The target is an archaeal HMA domain-containing protein, possibly just one domain of it: MPPERVVFAIRGLECASCAIDVGRALERIPGILEVNINYVIDKGYVEFDPARISWEVVSKALADRGYAAVRTR

The starting antibody Fv, with heavy (H:) and light (L:) chains each numbered sequentially, was: VH: QVQLVQSGAEVKKPGSSVKVSCKASGDISSSRAISWVRQAPGQGLEWMGGIKLRSGTTNYAPKFQDTVTITADKSTNTVYMEMRSLRSEDTAVYYCASRPLYPVDGDYEEPWGQGTLVTVSS VL: QSALTQPASVSGSPGQSITISCTGTSSDGVDFDFVSWYQQHPGKAPKLMIFDVSKRASGVSNRFSGSKSGNTASLTISGLQVEDEADYYCSSFGSNGQIMVFGGGTKLTVL

Co-folded model of the target and the binder:
């Protein structure tokens, strides 16, 4: 299956280093191919192997860290 | 439609500071951020930094980190940009712009102020 | 040099379509999922036309469209009109989404 890319809005980013730390945490999840967390506009994207992981898993990982995320694309 | 009205043009000497105001005609939603962007004569746009209105947190381009302070006064719907240690190369038009954050309320609009010319010369 | 490269100028005739490119590199940390396009007429503030690569801001004509491929974003203006003559800036984000950056701008001339 081709990689899936999800663009999302994220709430709870209260510092620039927090956005970096969230990105690194997501990158460690098996099946994640690329992550970007944009502190300036409170958005991000994730690219992943849909055979290994889903958006719902990524969204839960963000929620477990205190970040509400909503898929926008 | 919300309008952003900025304070008037200023002439400053090198080494001094300037504080530019940006007032919204309507209530500024806490779901928005205000950015400051400058444009030197005949040049392009340069992002300086911004403030998230819900949290009051600020973010600056590294070039401006030590000389620019952005603040907000929600009671007057006004955001301020103060720049210290002015140099002649800081002569520019300074713009404020309002940008929606997650999740947006209403239409996706990004109103800009009319710009404030700051001239730095001795 | 800006991290986002635009041609200095482009031109077209009324009724035609034109495309303005905005190119960066992945090594600059530019985020091409969050490209915006701004129109600026002389003496006026910039106006947001396109955000998130291809979404039109409120009230913007469907003659304006955006796209990307690789490290290049494109603004396309169809049915070119005299009032489209302006400077156009792309913007995105650098330093892993920590700062906003603008391209150097493109002057569009309608001949």
């Amino acid at each position: 299956m081709p990689p899936e890319r999800v663009v999302f809005a994220i709430r709870g980013l209260e510092c620039a280093s927090c956005a970096i730390d969230v990105g690194r945490a997501l990158e460690r999840i098996p099946g994640i191919l690329e992550v970007n967390i944009n502190y300036v506009i409170d958005k991000g994207y994730v690219e992943f192997d849909p055979a290994r992981i889903s958006w719902e898993v990524v969204s839960k990982a963000l929620a477990d860290r205190g970040y509400a995320a909503v898929r926008t694309r | 439609q919300v309008q952003l009205v900025q304070s008037g043009a200023e002439v400053k000497k090198p080494g001094s500071s300037v504080k530019v105001s940006c007032k919204a005609s309507g209530d500024i939603s806490s779901s928005r951020a205000i950015s400051w962007v400058r444009q030197a004569p005949g040049q392009g746009l340069e992002w300086m930094g911004g403030i998230k209105l819900r949290s009051g947190t600020t973010n600056y381009a590294p070039k401006f980190q030590d000389t620019v302070t952005i603040t907000a006064d929600k009671s007057t719907n006004t955001v301020y940009m103060e720049m210290r240690s002015l140099r002649s190369e800081d002569t520019a038009v300074y713009y404020c712009a309002s940008r929606p954050l997650y999740p947006v309320d209403g239409d996706y609009e990004e109103p800009w102020g009319q710009g404030t010319l700051v001239t730095v010369s001795s | 040099q800006s991290a986002l490269t635009q041609p200095a100028s482009v031109s077209g005739s009324p009724g035609q379509s034109i495309t303005i490119s905005c190119t960066g590199t992945s090594s600059d940390g530019v985020d091409f999922d969050f490209v915006s396009w701004y129109q600026q007429h002389p003496g006026k503030a910039p106006k947001l036309m396109i955000f998130d690569v291809s979404k039109r801001a409120s009230g913007v004509s469907n003659r304006f469209s955006g796209s990307k491929s690789g490290n290049t974003a494109s603004l396309t203006i169809s049915g070119l009109q005299v009032e489209d003559e302006a400077d156009y800036y792309c913007s995105s984000f650098g330093s892993n989404g920590q700062i906003m950056v603008f391209g150097g701008g493109t002057k569009l001339t309608v001949l």

All structures and binding effects here are model predictions, and experiments might show something different.

## Trial 1: H:I34V and L:D33E

Together, H:I34V and L:D33E were predicted to improve binding, and the pair became the running best. H:34, in CDR-H1, had no persistent contact before or after. In CDR-L1, the longer glutamate kept the aspartate's salt bridges to target R5 and R73 and its contact with Y45 (target residues carry no prefix), and added packing against R5. Extra reach may have helped, but neither change was tested alone.

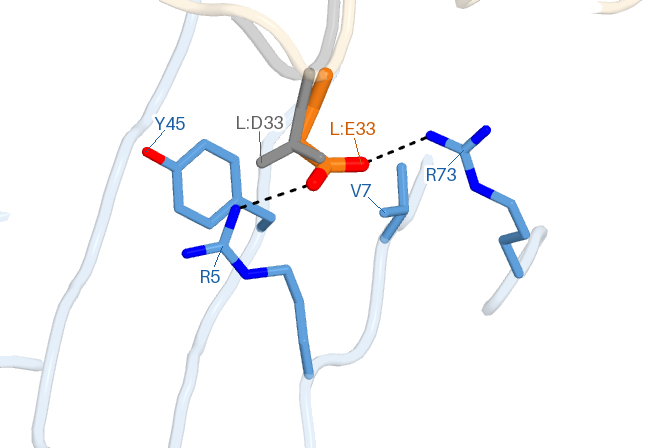
L:D33E beside R5, V7, Y45 and R73, with the old side chain gray, the new one orange and target residues blue. Only one of the repeated predictions is pictured each time, with dashes for its possible hydrogen bonds; only those that persist from model to model count as bonds in the text.

## Trial 2: L:I99L

With L:I99L, predicted affinity fell sharply. This CDR-L3 residue merely traded a glancing contact with V40 for one with N38. Elsewhere, H:K52 and H:T57 lost contacts with Y39, and L:F93 with V40, despite gains for H:N59 and H:Y102. Moving the side chain's branch point may have shifted the loop and its neighbors.

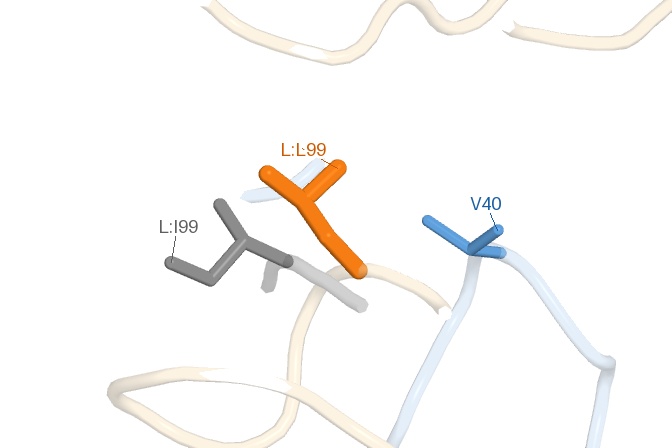
L:I99L near V40.

## Trial 3: L:D52Y

L:D52Y was predicted to impair binding severely. The CDR-L2 aspartate had formed a salt bridge with K43, which a bulky, neutral tyrosine cannot replace. The variant could not be placed reliably on the target, so its contacts were unknown.

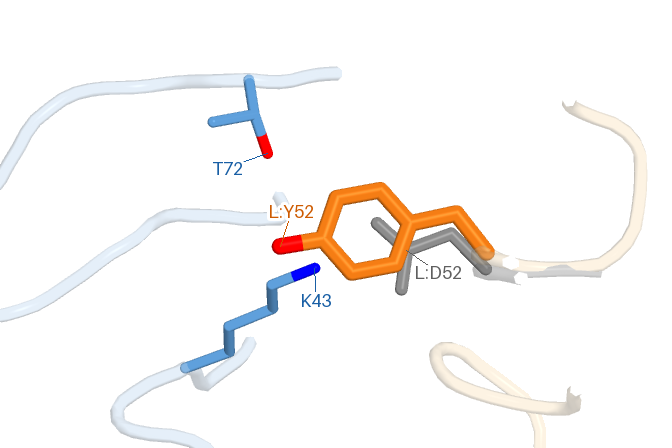
L:D52Y near K43 and T72, with the variant laid onto the earlier design's pose.

## Trial 4: H:T57S

Predicted affinity rose with H:T57S, which joined the running best. The CDR-H2 serine kept threonine's hydrogen bond to Y39 and added one to the E14 backbone, while L:E33 lost its packing against R5. Shedding a methyl group may have let the hydroxyl settle closer to the target's loop.

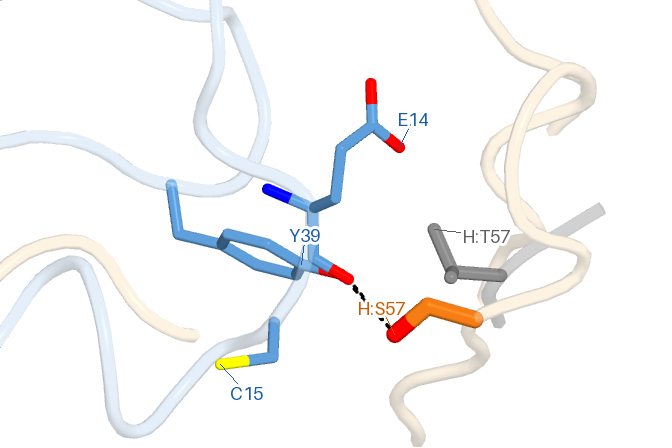
H:T57S among E14, C15 and Y39.

## Trial 5: H:Y102L and L:E33Y

The combination of H:Y102L and L:E33Y was predicted to be harmful. In CDR-H3, leucine lay against R11, which tyrosine had only grazed. L:Y33 hydrogen-bonded to target E34 and touched N36 and Y45, but gave up the salt bridges to R5 and R73. H:R32 also lost its bonds to L13, E14 and D42. The lost charge pairs probably outweighed the new packing, though the blame could not be divided between the changes.

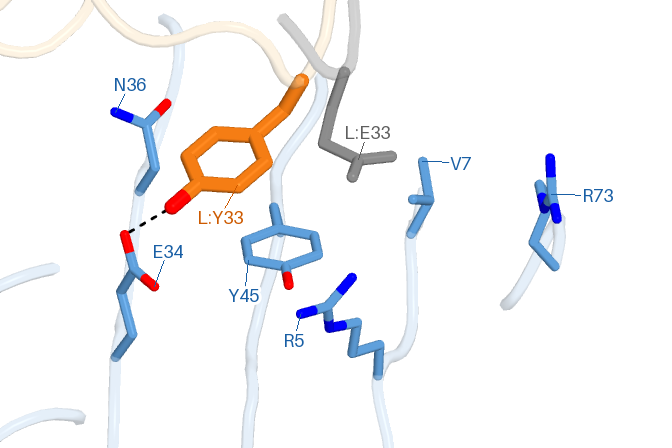
L:E33Y with target R5, V7, E34, N36, Y45 and R73.

## Trial 6: L:Q98R

L:Q98R lowered predicted affinity. The CDR-L3 glutamine had rested against I20 and hydrogen-bonded to the A16 backbone, and arginine kept only the I20 contact. A neutral amide seemed to suit this nonpolar patch of helix better than a long, charged side chain.

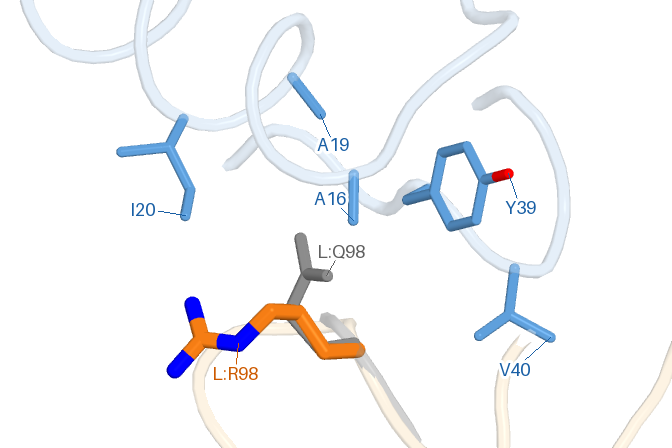
L:Q98R near A16, A19, I20, Y39 and V40.

## Trial 7: H:K52G and H:S57T

Pairing H:K52G with H:S57T was predicted to be very harmful, and no trustworthy pose emerged. The CDR-H2 lysine had formed a salt bridge with D42, hydrogen-bonded to the L13 and Y39 backbones and lain against Y39. Glycine has no side chain for any of this. Earlier designs had tolerated threonine at H:57, making the missing lysine the likelier cause, although it was not tested separately.

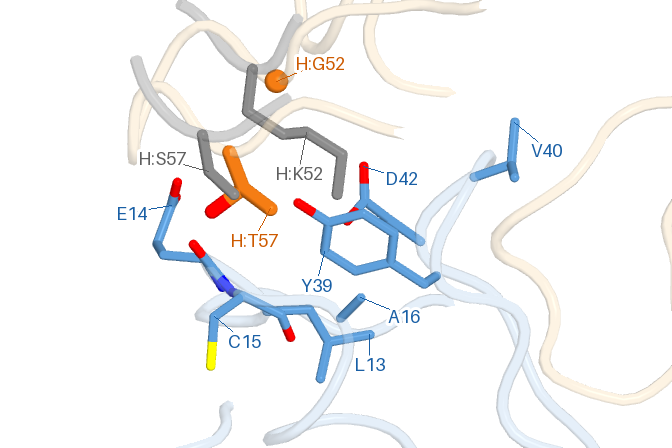
H:K52G and H:S57T near L13, E14, C15, A16, Y39, V40 and D42, with the variant laid onto the earlier design's pose.

## Trial 8: L:I99T

L:I99T was predicted to be helpful and was carried forward. Like isoleucine, threonine only brushed V40. The gains came elsewhere: L:D31 and the L:S95 backbone hydrogen-bonded to N36, and L:D52 added a salt bridge to R73. Threonine retains the beta branch that leucine lacked, so it may have preserved the loop's shape while its smaller size let the light chain settle.

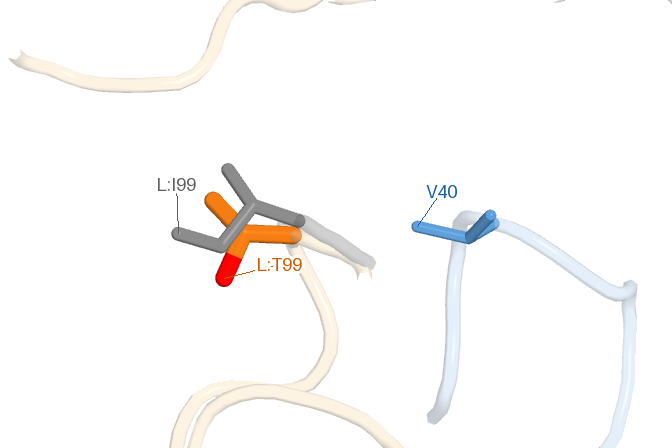
L:I99T near V40.

## Trial 9: L:D31Y

Predicted affinity dropped steeply with L:D31Y. The CDR-L1 aspartate had hydrogen-bonded to N36 and Y45 and nestled against the Y45 ring, whereas tyrosine found no lasting partner. The L:D52 bridge to R73 and the H:R54 contact with E14 also disappeared. These target strands apparently favored a compact hydrogen-bond acceptor.

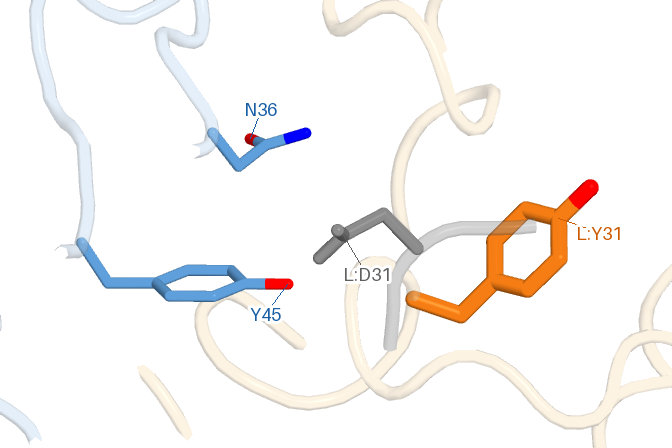
L:D31Y beside N36 and Y45.

## Trial 10: H:R32Q

H:R32Q was predicted to impair binding. From CDR-H1, arginine had formed salt bridges with both E14 and D42 and a hydrogen bond to the L13 backbone. Glutamine simply leaned against D42, suggesting that this acidic spot called for a long, positive side chain.

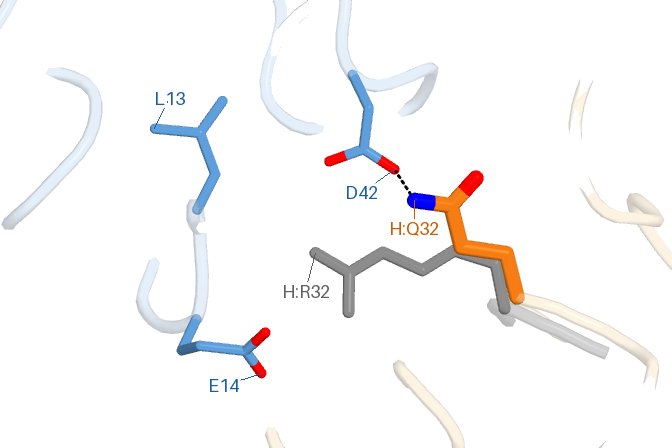
H:R32Q with L13, E14 and D42.

## Trial 11: L:D31I and L:D52W

Introducing L:D31I and L:D52W together caused a large fall in predicted affinity. The complex could not be modelled with confidence. Isoleucine could not supply the hydrogen bonds to N36 and Y45, nor tryptophan the salt bridges to K43 and R73. Either loss might have sufficed, since tyrosine at each position had already fared badly.

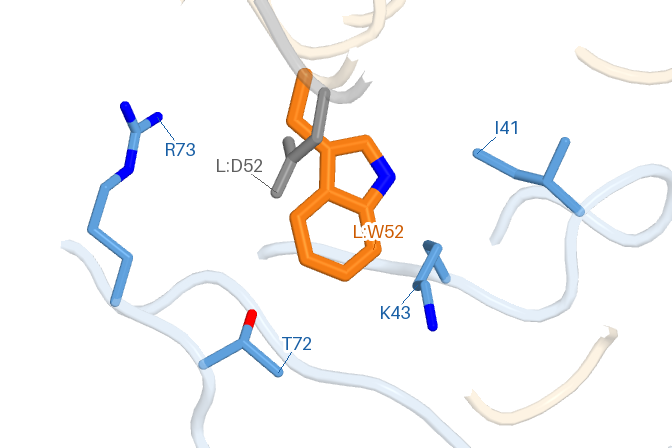
L:D52W near I41, K43, T72 and R73.

## Trial 12: L:D52N

L:D52N was predicted to impair binding greatly. Asparagine kept a hydrogen bond to K43 but formed neither salt bridge. L:D31 also lost its hydrogen bonds to N36 and Y45, and L:S95 its backbone bond to N36. Because asparagine is nearly the same size as aspartate, this pointed to the negative charge itself as the requirement.

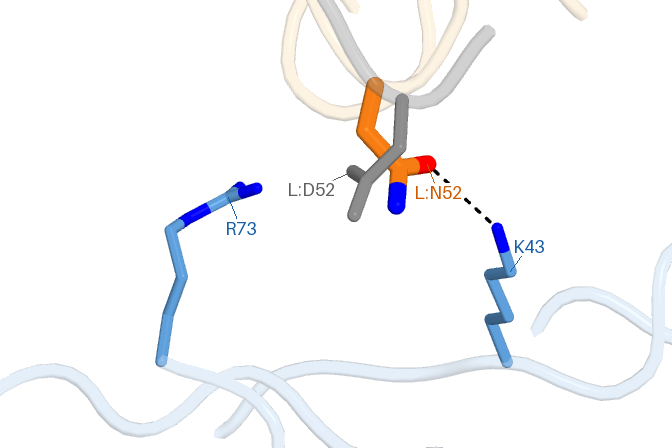
L:D52N beside K43 and R73.

## Trial 13: H:Y102F and L:M100R

With H:Y102F and L:M100R, predicted affinity fell a long way. Phenylalanine skimmed R11, as tyrosine had, and also A68. In CDR-L3, arginine lost methionine's faint contact with V40, and H:R54 came away from E14. These small differences did not explain so large a drop, and neither change was isolated.

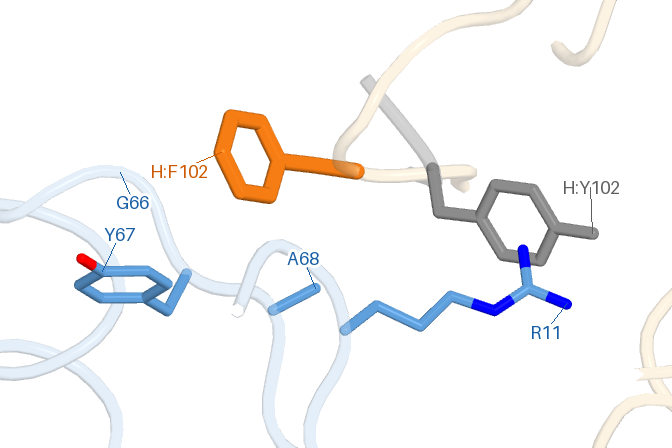
H:Y102F near R11, G66, Y67 and A68, with the old binder laid onto the new pose.

## Trial 14: H:S57R

H:S57R was predicted to be harmless but no improvement, so the running best kept serine. Arginine exchanged the hydrogen bond to Y39 for light contacts with E14, C15 and Y39. That bond therefore seemed replaceable, and small size alone could not explain serine's earlier advantage over threonine.

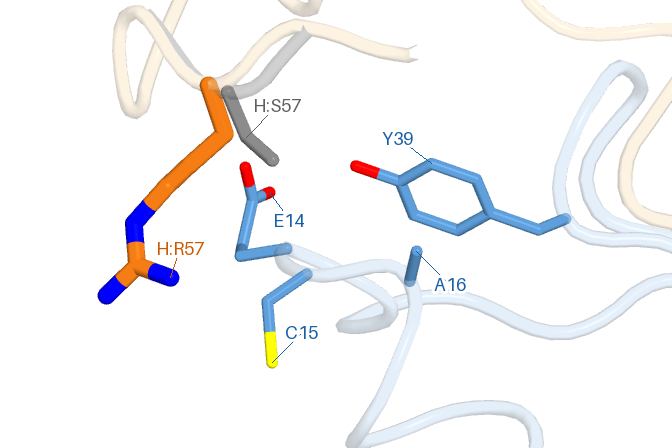
H:S57R among E14, C15, A16 and Y39.

## Trial 15: H:R99K

H:R99K left predicted affinity about level and was not kept. The CDR-H3 arginine had hydrogen-bonded to the V40 backbone and pressed against I41, while lysine only grazed I41. Contacts from H:R54 and H:S55 to E14 were lost, as was the L:D52 bridge to K43. New packing of H:L101 against I41 may have compensated, but the contacts did not fully explain the tie.

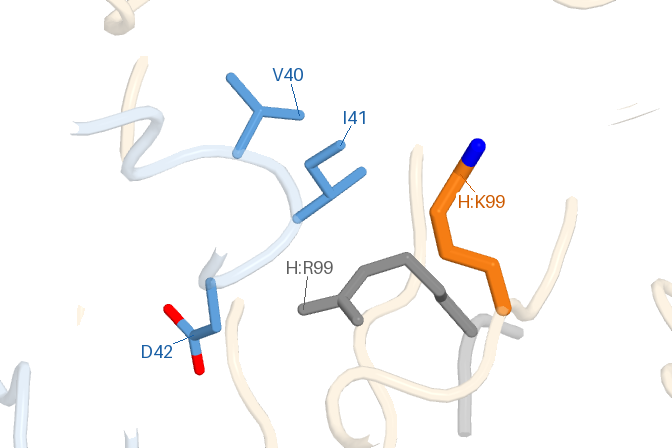
H:R99K near V40, I41 and D42.

## What the predictions favor

The best design came from trial 8 and carried H:I34V, H:T57S, L:D33E and L:I99T. It was predicted to bind far better than the start, with a confidently modelled interface: VH: QVQLVQSGAEVKKPGSSVKVSCKASGDISSSRAVSWVRQAPGQGLEWMGGIKLRSGSTNYAPKFQDTVTITADKSTNTVYMEMRSLRSEDTAVYYCASRPLYPVDGDYEEPWGQGTLVTVSS VL: QSALTQPASVSGSPGQSITISCTGTSSDGVDFEFVSWYQQHPGKAPKLMIFDVSKRASGVSNRFSGSKSGNTASLTISGLQVEDEADYYCSSFGSNGQTMVFGGGTKLTVL

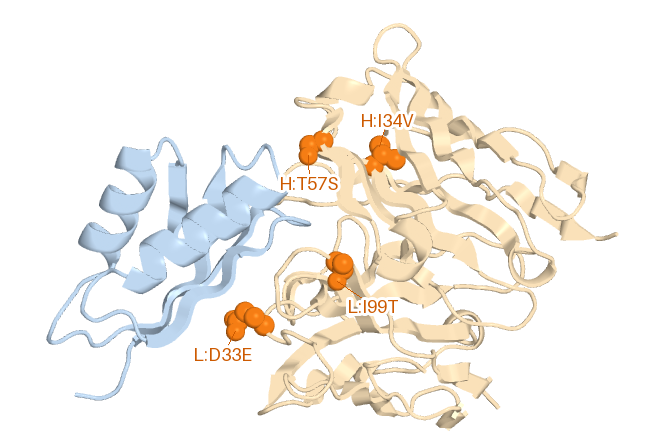
The final complex, with the target pale blue, the binder pale orange and side chains that differ from the start shown as orange spheres.

The predictions favor matching the target's two charged patches. Acidic E14 and D42 want long, positive side chains, supplied by H:R32 and probably H:K52. Basic R5, K43 and R73 want carboxylates, most clearly at L:D52 and probably at L:E33, with L:D31 accepting hydrogen bonds from N36 and Y45.

Between these patches, L:F34 and L:F93 covered V7, V40 and I41 with aromatic rings, and the L:G97 backbone bonded to that of Y39, though none of the three was varied. At the margins, the predictions favor glutamine at L:98 and a small, beta-branched threonine at L:99, while H:57 tolerates arginine as well as serine and H:99 takes either arginine or lysine. The main things to avoid are neutralizing the paired charges, putting bulky rings at L:31 or L:52, and assuming that a residue with little direct contact, such as L:99, can be swapped freely.